Substitutions in an antibody Fv against ribonuclease P protein

The target is the ribonuclease P protein component from Acholeplasma: MKRVYSIKSKNELDLVFKEKKSVGNGYFVIYFIPHETPHFKYAISIGKKFGNAVERNQAKRRLRYIVSNYSNYINPKYRFVIVVRPQSNLLPYDLIKENITKLLIKAKLIEKEAQN

The starting Fv, numbered sequentially along each chain, is: VH: QVQLQHSGGGLEQPGGSLRISCAASGFTFGRGLMSWVRQAPGKGLQWVSTISLNTGTTHYADSVRGRFTVSRDTSKNMVYLQMNSLRVEDTALYYCVKRRVFYQFWGQGTLVTVSS VL: DIQMTQSPATLSVSPGETVTLSCRASQSVFNYFAWYRHKAGQAPMILVSGATTRASGAPARFSGSGYGTEFTLTITSLQSEDFAVYYCLQSLGMALTFGQGTKVEVK

Predicted complex (target, then binder):
């Protein structure tokens, strides 16, 4: 994932959390806010209760990879933060991807698959 | 409900030009990918081109690169395929395809015939 | 470039039989993979999306499996409408890559 898609400043992060729009479950919470740029931006927030530095960096790499595969489908008018809860540490990649995908759909950051 | 309506097909001579169009409805036209796929008589399905509705970024099959141009008009919810320097082997039924992450919606296709 | 290779190229079978179609990707496409049934004169019909999810409107006799590079479509109790050409499709990136097709024909 290219760093142009990353939220870099504390001020930008604070704006996303201040809006208080979120979707979540026991593993992840996604906060999101509209914004006016040509593409989306995002950040990953993982606290030390999740695990050690190696475990946190692996989780970030997995989440960045998942987001990168969705990059052409993510609403460009949004910024979002994925908050990683400690309970997600032992999830296999497929369940991480499933949970993130469901939350991205619930937040309307990506479109639903087929309509019924 | 996603609907994709084709227009602009027909008969052209080798070396000629033709533009085919796809009108899209039933989804938010600012995100995801739109692809063109064709099937020549007696042949399999062949990908032609893709445009990102987010960014306008394009990608082409080698067989059409430099001759075909895919474009979008977000104000009219339209995707176009401009076909220049047409060849007999471009004769095919052309499908407009709206892509979700895993699922694809297909139009009914428009016939392009290239013959002298 | 990702290549998608289907086998067999042609399958001659009788109605009511159970068949398995295979598709191999030249590199991992994860689960960005679909199966289609295509009858002449109609748009392709999606049967399975995400490698394993039966598409809405696809008959229950179709099931998909696989992840990464190896994928399978199983059709139980073939019906008359199932004598058609089947395509696998990878959709990981900007390109859509189809396999060359498996023709299922009546014996």
């Amino acid at each position: 994932m290219k760093r142009v898609y990353s939220i870099k400043s504390k001020n930008e992060l604070d704006l996303v959390f201040k809006e208080k729009k979120s979707v979540g479950n026991g593993y992840f919470v996604i906060y999101f806010i509209p914004h006016e740029t040509p593409h989306f931006k995002y950040a990953i927030s993982i606290g030390k209760k999740f695990g050690n530095a190696v475990e946190r960096n692996q989780a970030k790499r997995r989440l960045r990879y998942i987001v990168s595969n969705y990059s052409n489908y993510i609403n460009p008018k949004y910024r979002f933060v994925i908050v990683v809860r400690p309970q997600s540490n032992l999830l296999p990649y497929d369940l991480i991807k499933e949970n993130i995908t469901k939350l991205l759909i619930k937040a309307k950051l990506i479109e639903k698959e087929a309509q019924n | 409900q996603v609907q994709l309506q084709h227009s602009g097909g027909g008969l052209e001579q080798p070396g000629g030009s033709l533009r085919i169009s796809c009108a899209a409805s039933g989804f938010t036209f600012g995100r995801g990918l739109m692809s063109w796929v064709r099937q020549a008589p007696g042949k399999g399905l062949q990908w032609v081109s893709t445009i990102s509705l987010n960014t306008g970024t394009t990608h082409y099959a080698d067989s059409v690169r430099g001759r075909f141009t895919v474009s979008r008009d977000t104000s009219k919810n339209m995707v176009y395929l401009q076909m220049n320097s047409l060849r007999v082997e471009d004769t095919a039924l052309y499908y407009c395809v709206k892509r979700r992450v895993f699922y694809q919606f297909w139009g009914q296709g428009t016939l392009v015939t290239v013959s002298s | 470039d990702i290549q998608m290779t289907q086998s067999p190229a042609t399958l001659s079978v009788s109605p009511g039989e159970t068949v398995t179609l295979s598709c191999r990707a030249s590199q991992s496409v994860f689960n960005y993979f679909a199966w289609y049934r295509h009858k002449a004169g109609q748009a392709p019909m999606i049967l399975v999306s995400g490698a394993t999810t039966r598409a809405s409107g696809a008959p229950a006799r179709f099931s998909g499996s696989g992840y990464g590079t190896e994928f399978t479509l199983t059709i139980t109790s073939l019906q008359s409408e199932d004598f058609a050409v089947y395509y696998c499709l990878q959709s990981l990136g900007m390109a859509l890559t189809f396999g060359q097709g498996t023709k299922v024909e009546v014996k």

All structures and binding outcomes here come from computation, not measurement.

After heavy-chain L33E and R100A, predicted affinity is far lower than that of the starting reference. L33 packs against target N72 and Y73, while R100 forms a salt bridge with target E111 and hydrogen-bonds to the backbone of K112 and E113. The candidate cannot be placed reliably. Putting a charge at a packing site and deleting the arginine could each be costly.

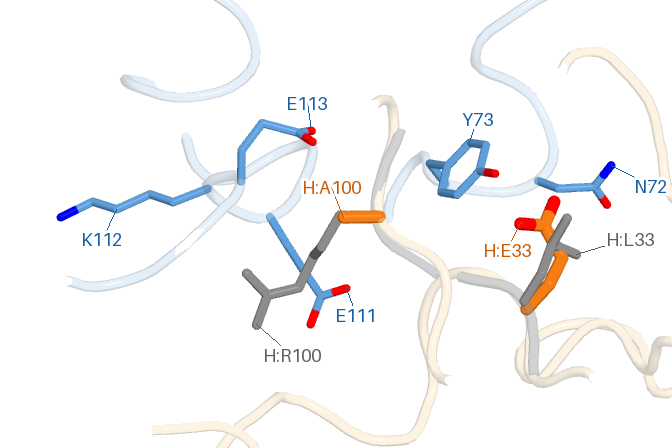
Heavy-chain R100A and L33E are laid onto the earlier pose near target N72, Y73 and E111–E113, with old side chains gray, new ones orange and target residues blue. Throughout, dashed lines are the polar contacts of just the one model drawn; some don't hold up in repeat predictions, and the text doesn't count them.

The heavy-chain R99Q candidate is compared with the reference, and its predicted binding is much worse. R99 only grazes target Y73, and the glutamine leaves the pose uncertain. So slight a contact does not explain the loss; the arginine may help shape CDR-H3.

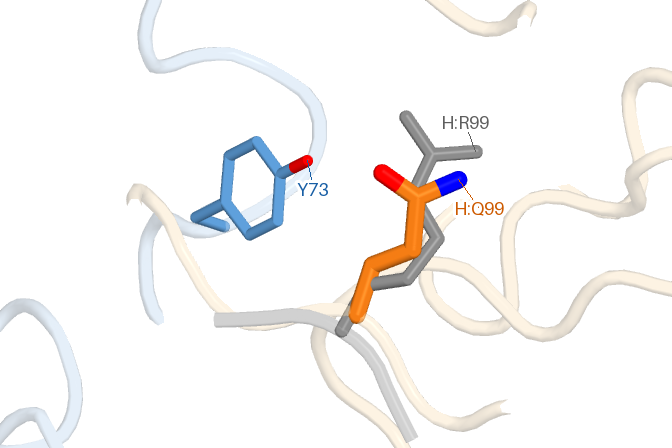
Heavy-chain R99Q is shown with target Y73.

With heavy-chain R99G and light-chain N31P, modelled affinity appears far below the reference's. Besides removing R99, this candidate trades the hydrogen bond from N31 to target K97 for proline, which lacks a polar side chain and constrains the backbone. No dependable pose emerges, and either substitution could be responsible.

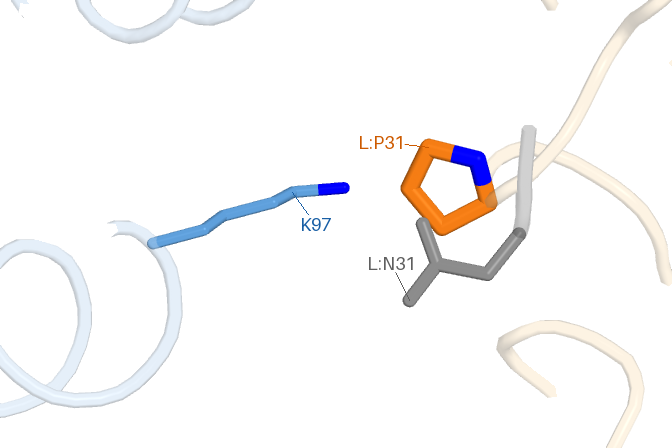
Light-chain N31P is laid onto the earlier pose beside target K97.

For heavy-chain L33F and V101K, predicted binding deteriorates sharply. V101 rests against target Y70 and Y73, and its backbone hydrogen-bonds to E113. The new arrangement is unresolved, but lysine may suit this aromatic surface poorly, and phenylalanine may be too bulky for the space L33 fills.

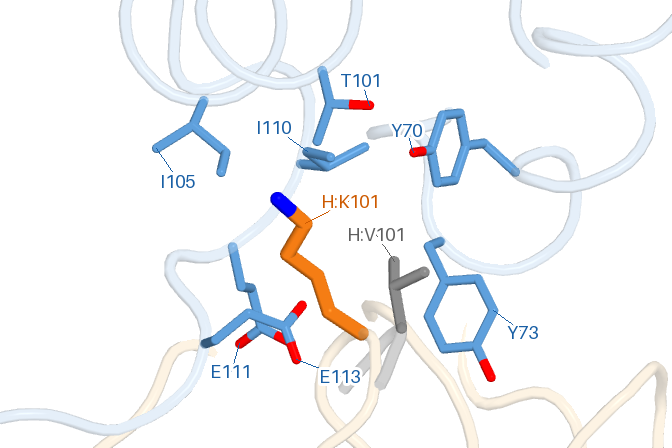
Heavy-chain V101K is overlaid on the earlier pose near target Y70, Y73 and E113.

After heavy-chain G32S, predicted affinity is lower. G32 makes a backbone-to-backbone hydrogen bond with target N72, whereas the serine candidate has no trustworthy pose. Even a small side chain may crowd this close approach or disfavor a bend that glycine allows.

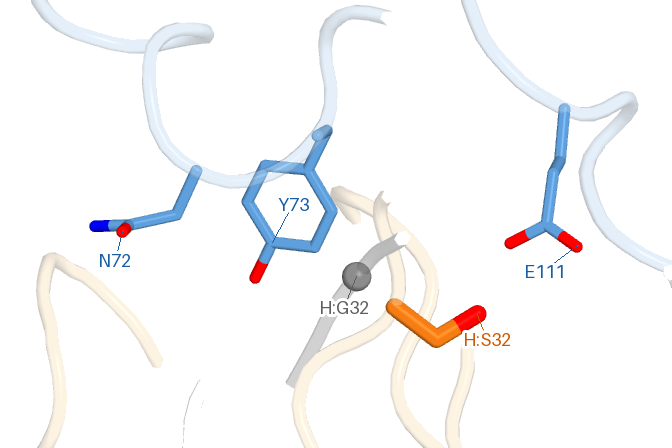
Heavy-chain G32S is laid onto the earlier pose near target N72, Y73 and E111.

Set against the reference, heavy-chain F102A is predicted to bind worse. F102 packs against target E113 and hydrogen-bonds to it through the backbone. The candidate's placement is unclear, but alanine can in principle keep a backbone bond, so the ring's packing probably matters.

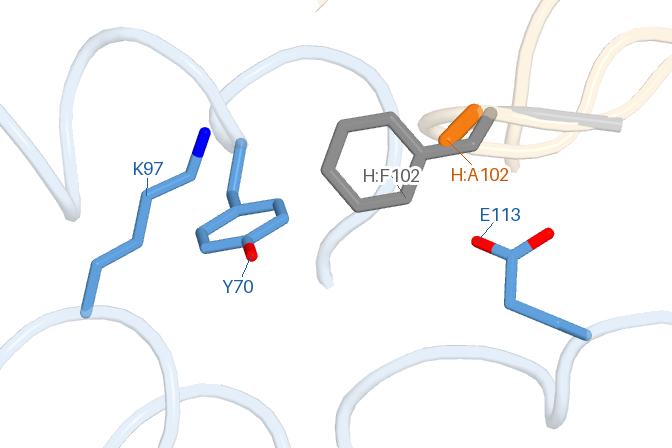
Heavy-chain F102A is shown with target Y70, K97 and E113.

The heavy-chain Y103W candidate appears to have far lower computed affinity than the reference. Y103 lies against target E113 and A114, with a backbone hydrogen bond to E113. Tryptophan yields no convincing pose, suggesting that an aromatic ring alone does not satisfy this position.

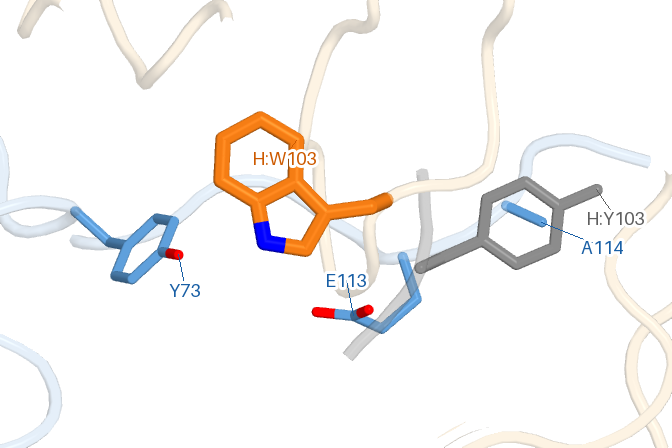
Heavy-chain Y103W is overlaid on the earlier pose near target Y73, E113 and A114.

For heavy-chain R31E, predicted binding falls steeply. R31 packs against target N75 and E111 and hydrogen-bonds to the backbone of K108. The glutamate cannot be located with confidence, but a negative charge beside target E111 would plausibly be repelled.

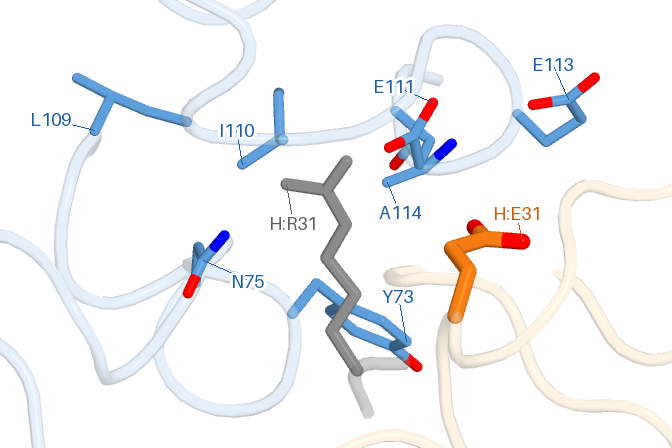
Heavy-chain R31E is shown with target residues including Y73, N75 and E111.

After heavy-chain R100G, predicted affinity is much lower, and the pose is undetermined. Glycine cannot form the salt bridge to target E111 or reach toward the neighboring backbone, and it may loosen the loop. This lone substitution suggests that losing R100 could have been enough to account for the L33E and R100A result.

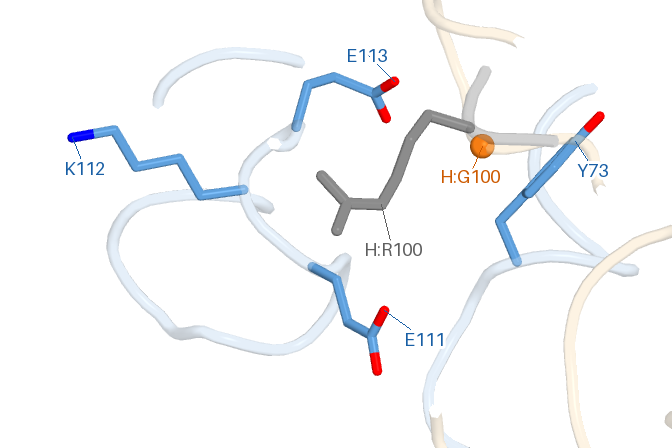
Heavy-chain R100G is shown with target Y73 and E111–E113.

The candidate with heavy-chain G32S and K98Y is judged far worse than the reference in predicted binding. Tyrosine cannot replace the salt bridge from K98 to target E111, and no clear pose results. G32S alone costs less, so losing the lysine probably adds to the damage.

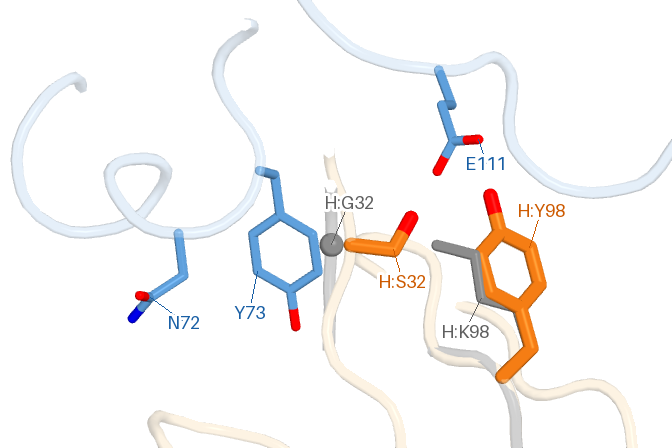
Heavy-chain G32S and K98Y are laid onto the earlier pose near target N72, Y73 and E111.

With heavy-chain G30R, modelled affinity seems about the same as the reference's. G30 just brushes target P76, while arginine brings a like charge close to target K77. Elsewhere, heavy-chain R31 gains a hydrogen bond to the backbone of target L109, and light-chain Y32 loses its bond to target K97. These effects may offset one another, and the reference stays unchanged.

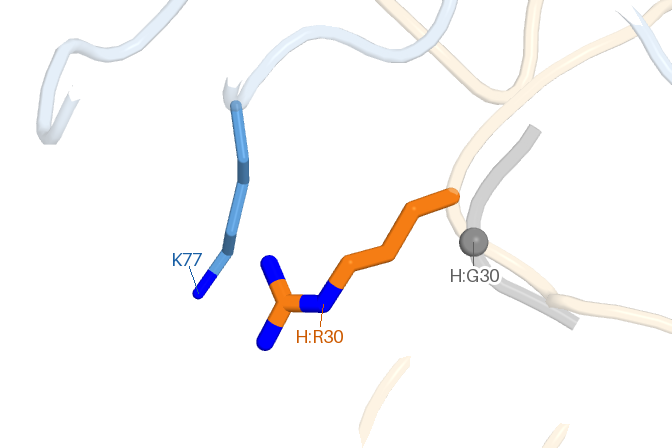
Heavy-chain G30R is shown with target K77.

For heavy-chain G30L and L33T, predicted binding deteriorates greatly, leaving no reliable pose. Threonine is shorter and more polar than leucine and may cover target N72 and Y73 less well. Since position 30 tolerates arginine, L33T is the likelier cause, though neither substitution is tested alone.

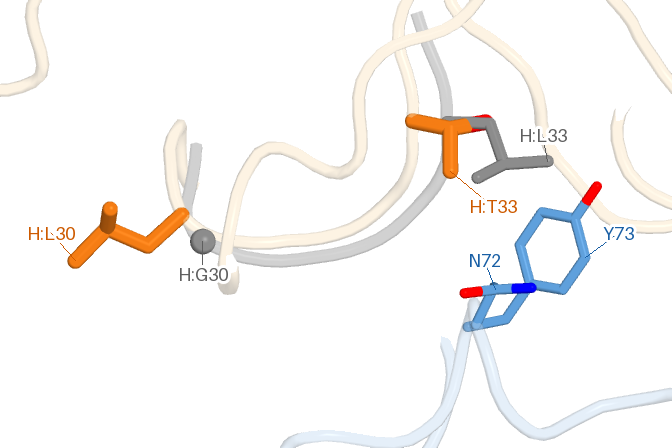
Heavy-chain L33T and G30L are overlaid on the earlier pose near target N72 and Y73.

After heavy-chain R31I, predicted affinity is higher. Isoleucine gives up arginine's hydrogen bond to the backbone of target K108, keeps the packing against N75 and E111, and adds contact with Y73. Heavy-chain Y103 also stops packing against target E113. Taken with R31E, this suggests that position 31 benefits from nonpolar packing and does not need a positive charge. The candidate becomes the reference, and R31I is carried forward.

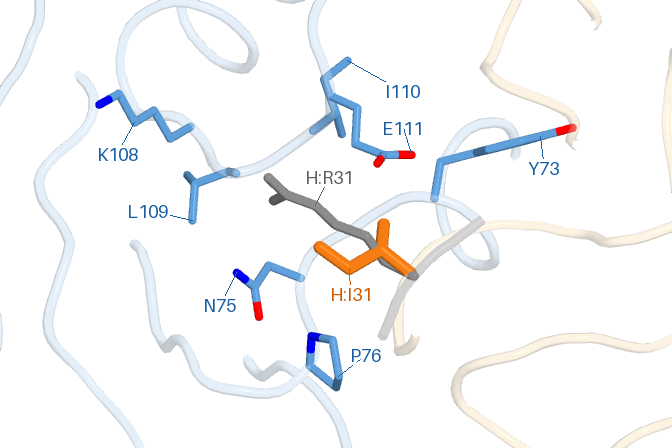
Heavy-chain R31I is shown with target residues including Y73, N75, K108 and E111.

Compared with the new reference, heavy-chain Y103F is predicted to bind far worse, with an uncertain pose. Phenylalanine lacks only the hydroxyl and should be able to keep both the backbone bond to target E113 and the packing against A114. These contacts do not explain the loss, but together with Y103W it points to a specific need for tyrosine.

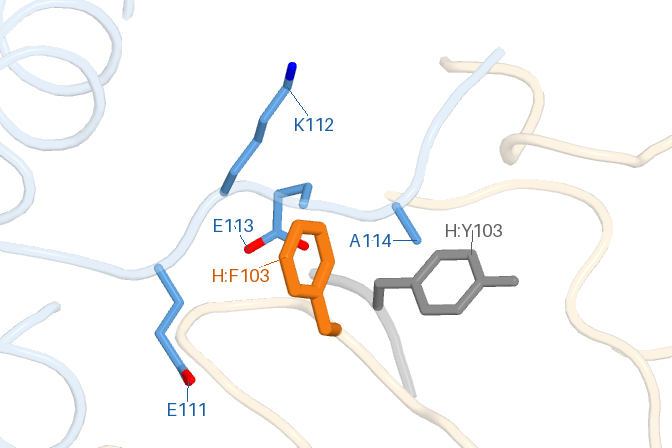
Heavy-chain Y103F is laid onto the earlier pose near target E111–A114.

The candidate with heavy-chain S52G and light-chain N31G appears to have lower computed affinity than the reference. S52 by now only skims target N72, whereas N31 still hydrogen-bonds to target K97. Neither glycine keeps a steady contact with the target. The lost bond is a plausible cause, although both loops may also become more flexible.

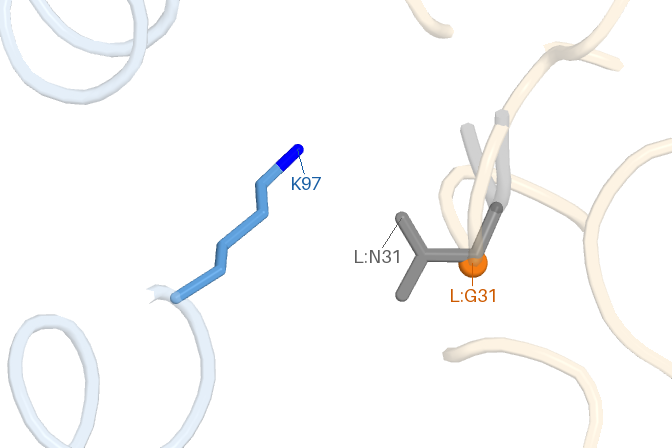
Light-chain N31G is shown with target K97.

For heavy-chain G30Y and light-chain Y32F, predicted binding improves. Where glycine scarcely meets target P76, tyrosine packs against both P76 and K77, offering a broad surface without arginine's charge. Light-chain Y32 packs against target K97 but no longer hydrogen-bonds to it in the reference, so its hydroxyl may be dispensable. Phenylalanine settles instead against target N69 and Y70. Either substitution or both may supply the gain, and both are kept.

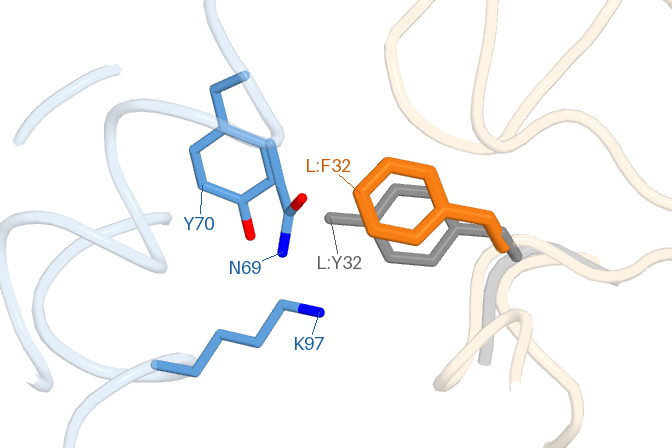
Light-chain Y32F is shown with target N69, Y70 and K97.

This candidate is the best overall, combining heavy-chain G30Y and R31I with light-chain Y32F. Its predicted binding is far better than that of the starting Fv, and confidence in its modelled interface is moderate.

Its sequence is: VH: QVQLQHSGGGLEQPGGSLRISCAASGFTFYIGLMSWVRQAPGKGLQWVSTISLNTGTTHYADSVRGRFTVSRDTSKNMVYLQMNSLRVEDTALYYCVKRRVFYQFWGQGTLVTVSS VL: DIQMTQSPATLSVSPGETVTLSCRASQSVFNFFAWYRHKAGQAPMILVSGATTRASGAPARFSGSGYGTEFTLTITSLQSEDFAVYYCLQSLGMALTFGQGTKVEVK

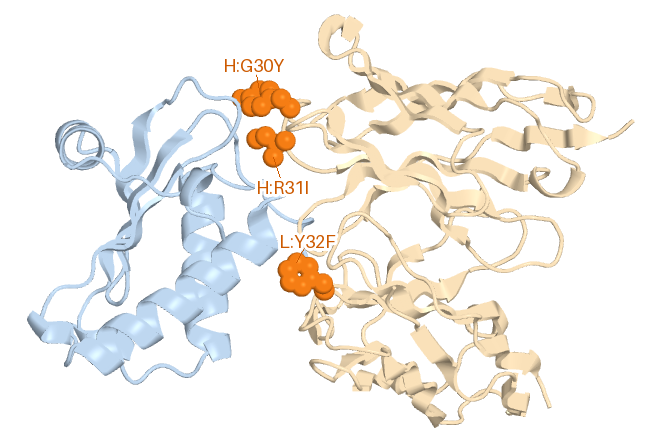
The final complex is shown with the target pale blue, the binder pale orange and side chains that differ from the start as orange spheres.

Against this target, the predictions favor preserving CDR-H3. Heavy-chain K98 and R100 supply positive charges for target E111, while the backbone of heavy-chain V101, F102 and Y103 hydrogen-bonds to target E113. That stretch appears to need a compact nonpolar side chain at 101, a ring at 102 and tyrosine itself at 103. Heavy-chain R99 and G32 are also worth keeping, despite their limited contact with the target.

Around this core, the predictions favor uncharged packing. Heavy-chain I31 and L33 cover target Y73 and its neighbors, and heavy-chain Y30 and light-chain F32, favored as a pair, meet target P76–K77 and N69–Y70 respectively. Polar side chains remain at heavy-chain N54, bonded to the backbone of target I74, and light-chain N31, bonded to target K97. The predictions argue against placing an acid beside target E111, removing its basic partners, or trading contacting side chains for glycine or alanine.